The target was a muconolactone isomerase domain-containing protein from a Myxococcales bacterium. Its binding site combined a helical face with neighbouring strands and a short loop.

Target sequence: MRFLVISRQKPGLNDTQKQGLYQAVTAFHTNPGAVKVEADYALADRSGSYSVVDVPDRATLDAKMAAFAPFVTTEVLEVMPAAQG

Starting minibinder, 92 residues: SILSPEEEREMVERIAREVARIFRRKFAESGISPSGNLSEEDRADILVAAYSSVAEFYERNLGMQFQGFAFGKYLFKLAERVLPRAIELLQQ

Co-folded model of the target and the binder:
């Protein structure tokens, strides 16, 4: 299943919260499990990111993203290729 | 990318030296020698410190905050370059 993940850092994170965020990012990229990042884009205004991920199911994605919940807001949309090959 | 390949190399080296200095002091205070095999926990702590320094550099100098998987992956790759260089410096 493919999802568009739109992420933005929450405003007003203090230094302790930022360290928690950095730990979560490091942990995810060290062991992404079944989450495959197919495309990554930073928004041009630097306010967030758009990522296309391929995962077995939504629950797998939600489990990997739970560590980010204290630090980022996330919107998840299921997507498919615009053209079938 | 925002930085040239040369600017990235310079940043990686500078951060590696900073991280090595911090962890040399932490290990000395704990009575731990950095020579030989570092534990997985110590390597993970160094990697988090490397990532934190890279992330703070981009925020302070380029105005970029955490940006999910896209920018976080890029910064993580830079931190992965920092890690082996920081360990090398620690063990000198």
């Amino acid at each position: 299943m493919r999802f568009l993940v739109i992420s933005r850092q929450k405003p007003g994170l203090n230094d302790t919260q930022k360290q928690g965020l950095y730990q979560a990012v490091t942990a995810f990229h060290t062991n992404p499990g079944a989450v495959k990042v197919e495309a990554d884009y930073a928004l041009a205004d630097r306010s967030g990111s758009y990522s296309v991920v391929d995962v077995p199911d939504r629950a797998t994605l939600d489990a990997k993203m739970a560590a980010f919940a204290p630090f980022v807001t996330t919107e998840v949309l299921e997507v498919m290729p615009a053209a079938q090959g | 990318s925002i930085l040239s390949p040369e600017e990235e190399r310079e940043m990686v080296e500078r951060i590696a030296r900073e991280v090595a200095r911090i962890f040399r002091r932490k290990f000395a205070e704990s009575g731990i020698s950095p020579s030989g095999n570092l534990s997985e926990e110590d390597r993970a702590d160094i990697l988090v410190a490397a990532y934190s320094s890279v992330a703070e550099f981009y925020e302070r100098n380029l105005g970029m905050q955490f940006q999910g998987f896209a920018f976080g992956k890029y910064l993580f790759k830079l931190a992965e370059r920092v890690l082996p260089r920081a360990i090398e410096l620690l063990q000198q």

Binder helix 2 lay along target Y22, V25 and T26, the following loop passed target Q9 and R46, and helix 3 reached target F28, H29 and D40. Each candidate was made from the best design so far, called the reference. All structures and binding changes described here were computed predictions, not experimental observations.

The first candidate was A44→F + G72→S. Binder A44 had no steady partner, and G72 only grazed target V25 and H29. Compared with the reference, the candidate showed a predicted gain in affinity, and both changes were carried forward. F44 lay against target Q23, T26 and A27, while S72 hydrogen-bonded to target H29. Added burial, the new bond or both may have helped.

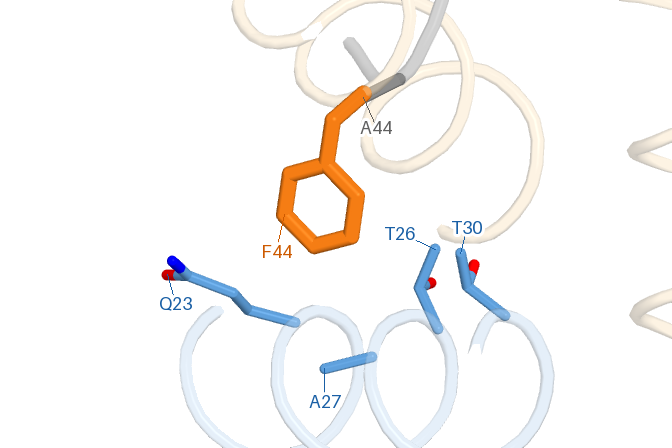
A44→F beside target Q23, T26 and A27, with the old side chain gray, the new one orange and target residues blue. Only one of the repeated predictions is pictured each time, with dashes for its possible hydrogen bonds; only those that persist from model to model count as bonds in the text.

S72→M + K73→Q replaced neighbours in helix 3 that both hydrogen-bonded to target H29, K73 through its backbone. The pair was predicted to be strongly affinity-reducing and was dropped. Both new residues touched H29, and M72 reached target V25, but the hydrogen bonds were gone. Packing alone may have been a poor substitute around this histidine.

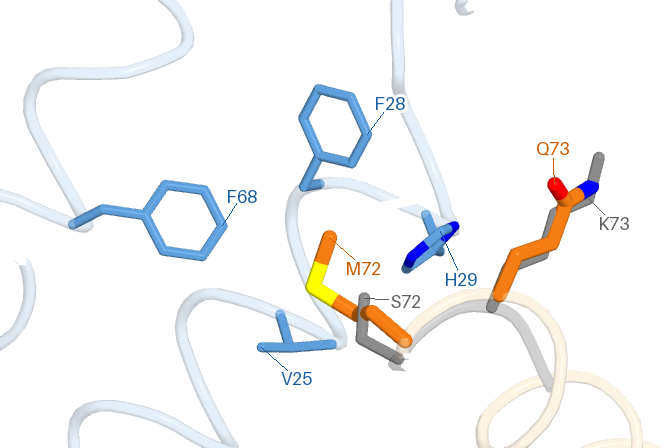
S72→M + K73→Q near target V25, F28 and H29.

L47→T + A55→M altered helix 2 where it met target T26 and Y22, respectively. It rendered the modelled binder less sticky and was set aside. Each position kept its partner, but the binder shifted, perhaps because methionine needed more room or threonine offered less nonpolar surface.

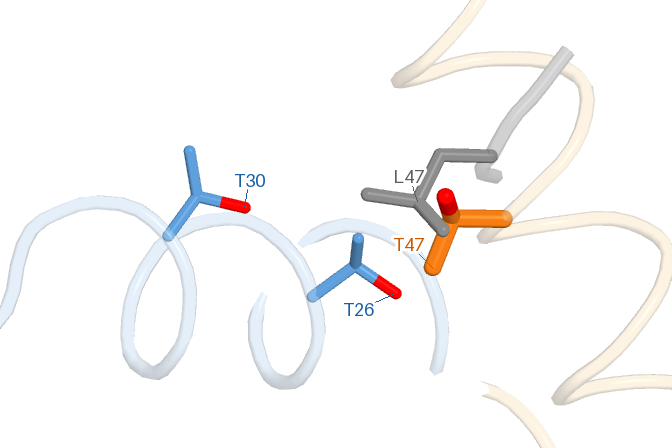
L47→T near target T26 and T30.

In E56→D + F66→V, the glutamate had rested on target Y22, and the loop phenylalanine on target Q9, V25 and V72. The computed verdict was an equivalent binder, so the reference stood. D56 only brushed Y22, while V66 met target L21 and Y22 and kept a backbone hydrogen bond to Q9. New hydrogen bonds from binder Q65 and Q67 may have offset the lost packing.

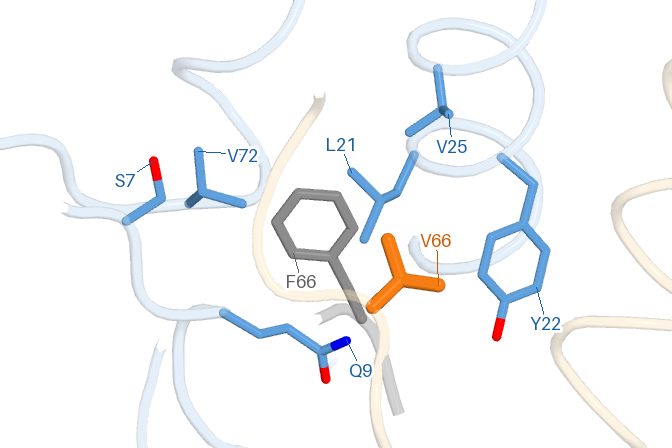
F66→V among target Q9, L21, Y22, V25 and V72.

Next came G68→S + F69→S. Binder G68 had skimmed target D40 and S49, and F69 had nestled among target F28, V37, S51 and M65. Predicted affinity held, and the reference was retained. S68 made only glancing contact, while S69 lost the ring's packing but kept a backbone hydrogen bond to D40. The contacts did not explain why that loss cost so little.

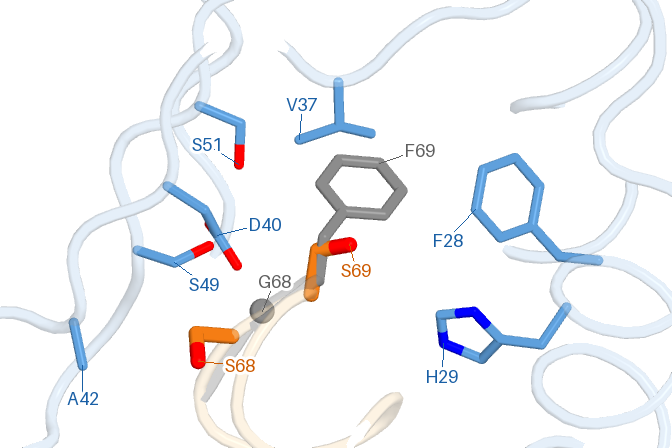
G68→S + F69→S near target F28, V37, D40, S49 and S51.

E59→I + F66→Y changed the salt-bridge partner of target K18 and the loop ring beside target V25 and V72. With both in place, predicted binding was about the same, and neither was adopted. I59 gave up the bridge, while Y66 preserved those ring contacts and the backbone bond to target Q9. The bridge possibly contributed little, as is common where water competes for charges.

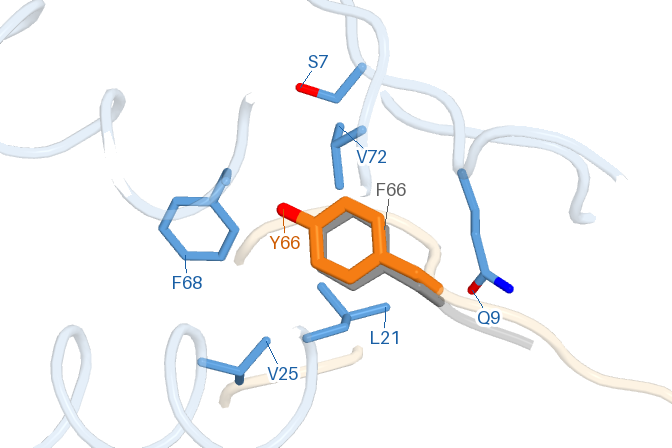
F66→Y beside target Q9, V25 and V72.

E56→R + F66→D reversed the charge against target Y22 and put an acid where the ring had met target Q9, V25 and V72. Relative to the reference, which stayed, the candidate showed essentially no change in computed affinity. R56 still lay on Y22, and D66 touched target Q9, L21 and Y22. Its backbone bond to Q9 survived, suggesting that the main chain mattered more here than the side chain.

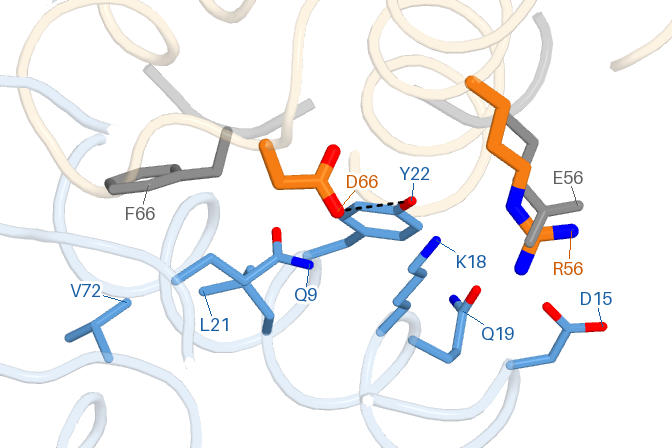
E56→R + F66→D near target Q9, L21 and Y22.

E59→G + F69→P removed the acid paired with target K18 and the ring seated against target F28, V37, S51 and M65. The prediction marked it as severely affinity-reducing, and it was discarded. No reliable bound arrangement emerged. Proline lacks a backbone amide hydrogen and might have disrupted the bond from position 69 to target D40, while glycine might have loosened helix 2.

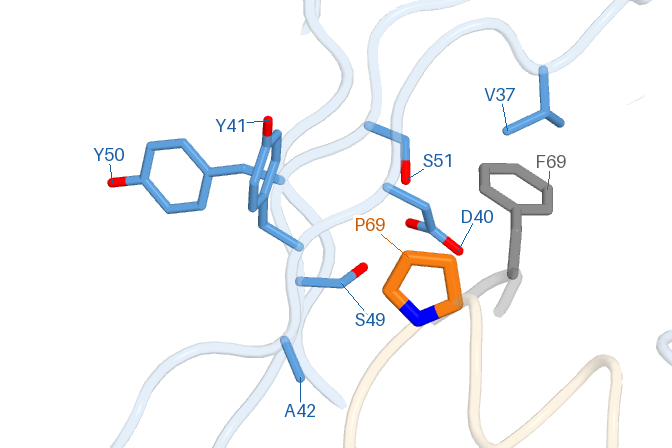
F69→P laid onto the reference pose, near target V37, D40 and S51.

F44→Y + F76→W enlarged two binder rings, the first touching target Q23, T26 and A27, the second target T26 and H29. The changes left the binder less sticky in the prediction and were not kept. Both rings reached target T30, and Y44 hydrogen-bonded to the backbone of A27, but the binder moved and its V48 lost touch with target Q23. The extra bulk may have disturbed the wider fit.

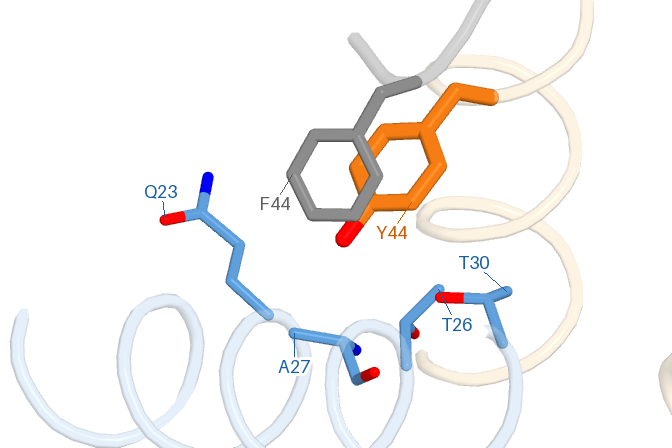
F44→Y beside target Q23, T26, A27 and T30.

E56→D + E59→A shortened the side chains facing target Y22 and K18. It was judged an equivalent binder by computation, leaving the reference unchanged. D56 hydrogen-bonded to Y22, and A59 had no lasting contact. The salt bridge again looked dispensable, although the new bond could have compensated.

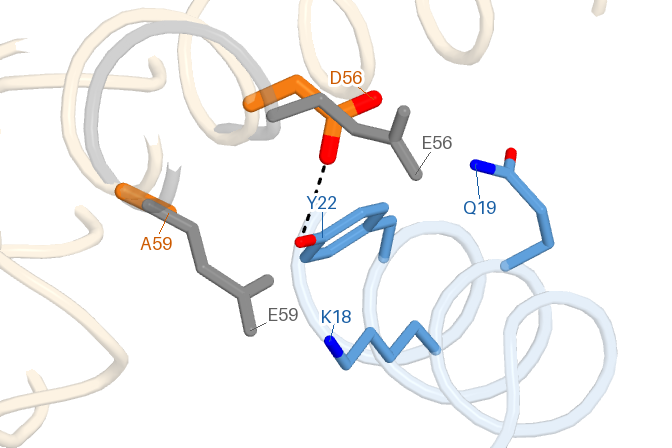
E56→D + E59→A near target K18, Q19 and Y22.

In V48→F + F66→D, the valine had sat against target Q23 and T26, and the phenylalanine against target Q9, V25 and V72. As a result of the pair, predicted affinity fell sharply, and the candidate was rejected. The binder could not be placed with confidence. Since F66→D had been tolerated alongside E56→R, crowding by the large ring at position 48 was the likelier cause, though it was never tested alone.

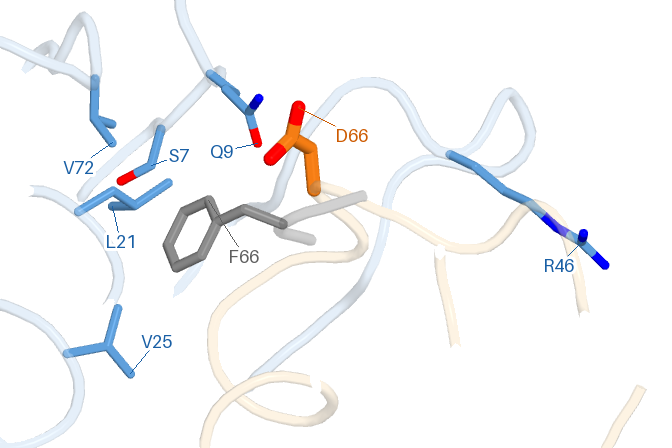
F66→D overlaid on the reference pose, near target Q9, V25 and V72.

Q67→L + E80→Q changed a loop residue lying on target R46 and a helix 3 residue with no regular partner. With these in place, modelled binding was stronger, and the candidate became the reference. L67 touched target A42 as well as R46, while Q80 remained unengaged. Leucine plausibly suited the alanine methyl and the arginine's hydrocarbon stem, but removing the charge at position 80 may also have counted.

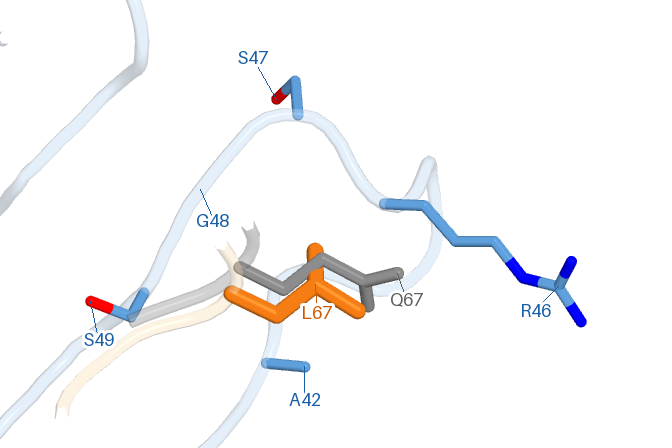
Q67→L beside target A42 and R46.

V48→Q + F69→M exchanged the valine on target Q23 and T26 and the ring among target F28, V37, S51 and M65. Against the reference, it showed a large predicted loss of affinity and went no further. Q48 kept the same partners, whereas M69 touched target F28 and V53 and lost the backbone bond to target D40. Losing that bond, or fitting a longer polar residue at position 48, could have been responsible.

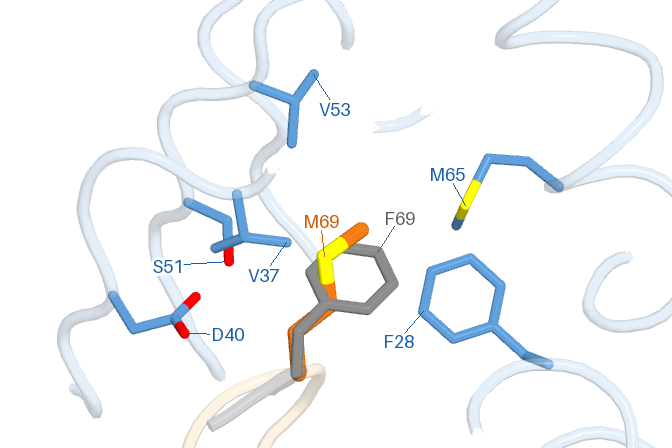
F69→M among target F28, V37, D40 and V53.

F44→R + K73→R replaced the ring covering target Q23, T26 and A27 and the lysine on target H29. This combination was computed to be affinity-reducing and was left behind. R73 reproduced the lysine's contacts, but R44 found no stable partner, pointing to lost aromatic packing as the probable cost.

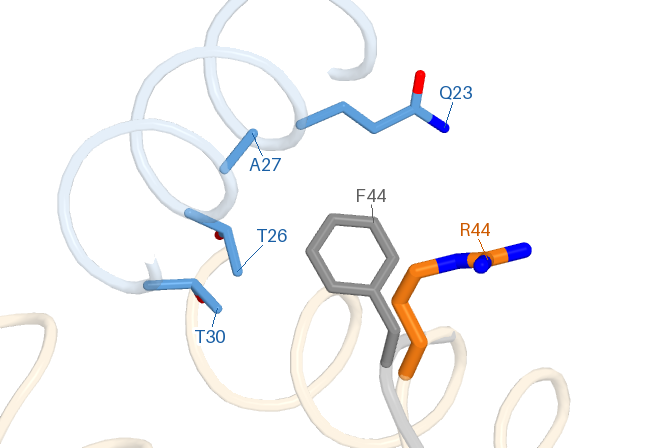
F44→R near target Q23, T26 and A27.

In S52→Q + F69→Y, the serine had hydrogen-bonded to target Q19 and touched Y22, while the phenylalanine had lain among target F28, V37, S51 and M65. The pair made the modelled binder less sticky, so the reference remained. Q52 lost the Q19 bond, and Y69 met target F28, H29 and V37 without the backbone bond to target D40. Either missing bond might have weakened the fit.

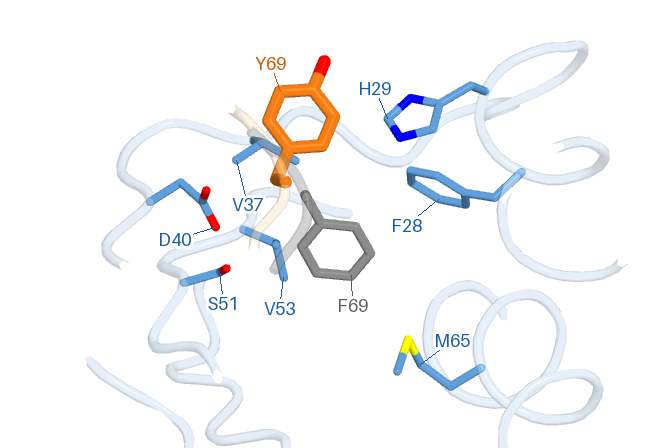
F69→Y near target F28, H29, V37 and D40.

E56→M + A70→R changed a glutamate that touched and hydrogen-bonded to target Y22, and an alanine that touched target D40 and bonded to it through the backbone. The predicted verdict was an improved binder, and both changes were kept. M56 lay on Y22, while R70 retained the D40 contacts, leaned on target V37 and hydrogen-bonded to the backbone of target V37 and E38. Arginine probably suited this acidic stretch, and methionine the aromatic ring, but their contributions were not separated.

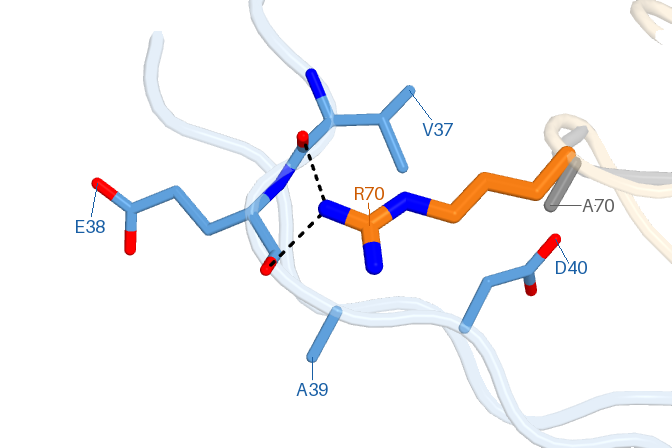
A70→R beside target V37, E38 and D40.

That candidate was the best overall, with far better predicted binding than the start and a confidently modelled interface. It carried A44→F + E56→M + Q67→L + A70→R + G72→S + E80→Q.

Final sequence: SILSPEEEREMVERIAREVARIFRRKFAESGISPSGNLSEEDRFDILVAAYSSVAMFYERNLGMQFLGFRFSKYLFKLAQRVLPRAIELLQQ

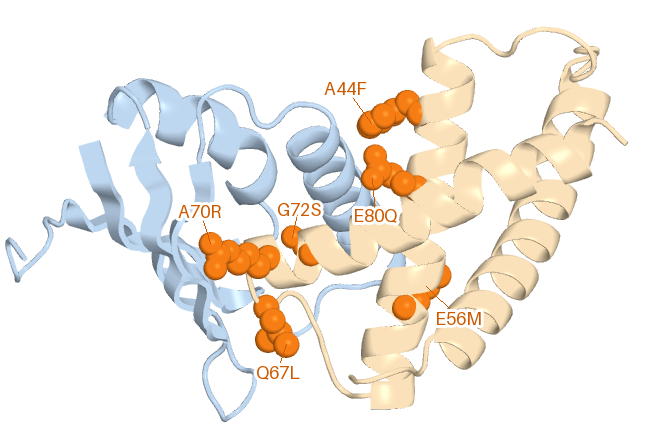
The final complex, with the target pale blue, the binder pale orange and side chains differing from the start as orange spheres.

Although every change came paired with another, the predictions favored a recognisable pattern. Along the target helix from Y22 to A27, they favored a largely nonpolar binder face of F44, L47, compact V48, Y51, small A55 and M56, with S52 bonding to target Q19. Around target H29 they favored small, polar S72 supported by K73 and F76. Hydrophobic L67 suited target A42 and R46, and long, positive R70 suited the target strand from V37 to D40.

Backbone hydrogen bonds from binder positions 66 and 69 to target Q9 and D40 appeared worth preserving, while the side chains at binder positions 56, 59 and 66 had considerable latitude. The predictions disfavored combinations that enlarged binder positions 48, 52, 55, 72 or 76, replaced F44 with arginine or tyrosine, or put proline, methionine or tyrosine at position 69.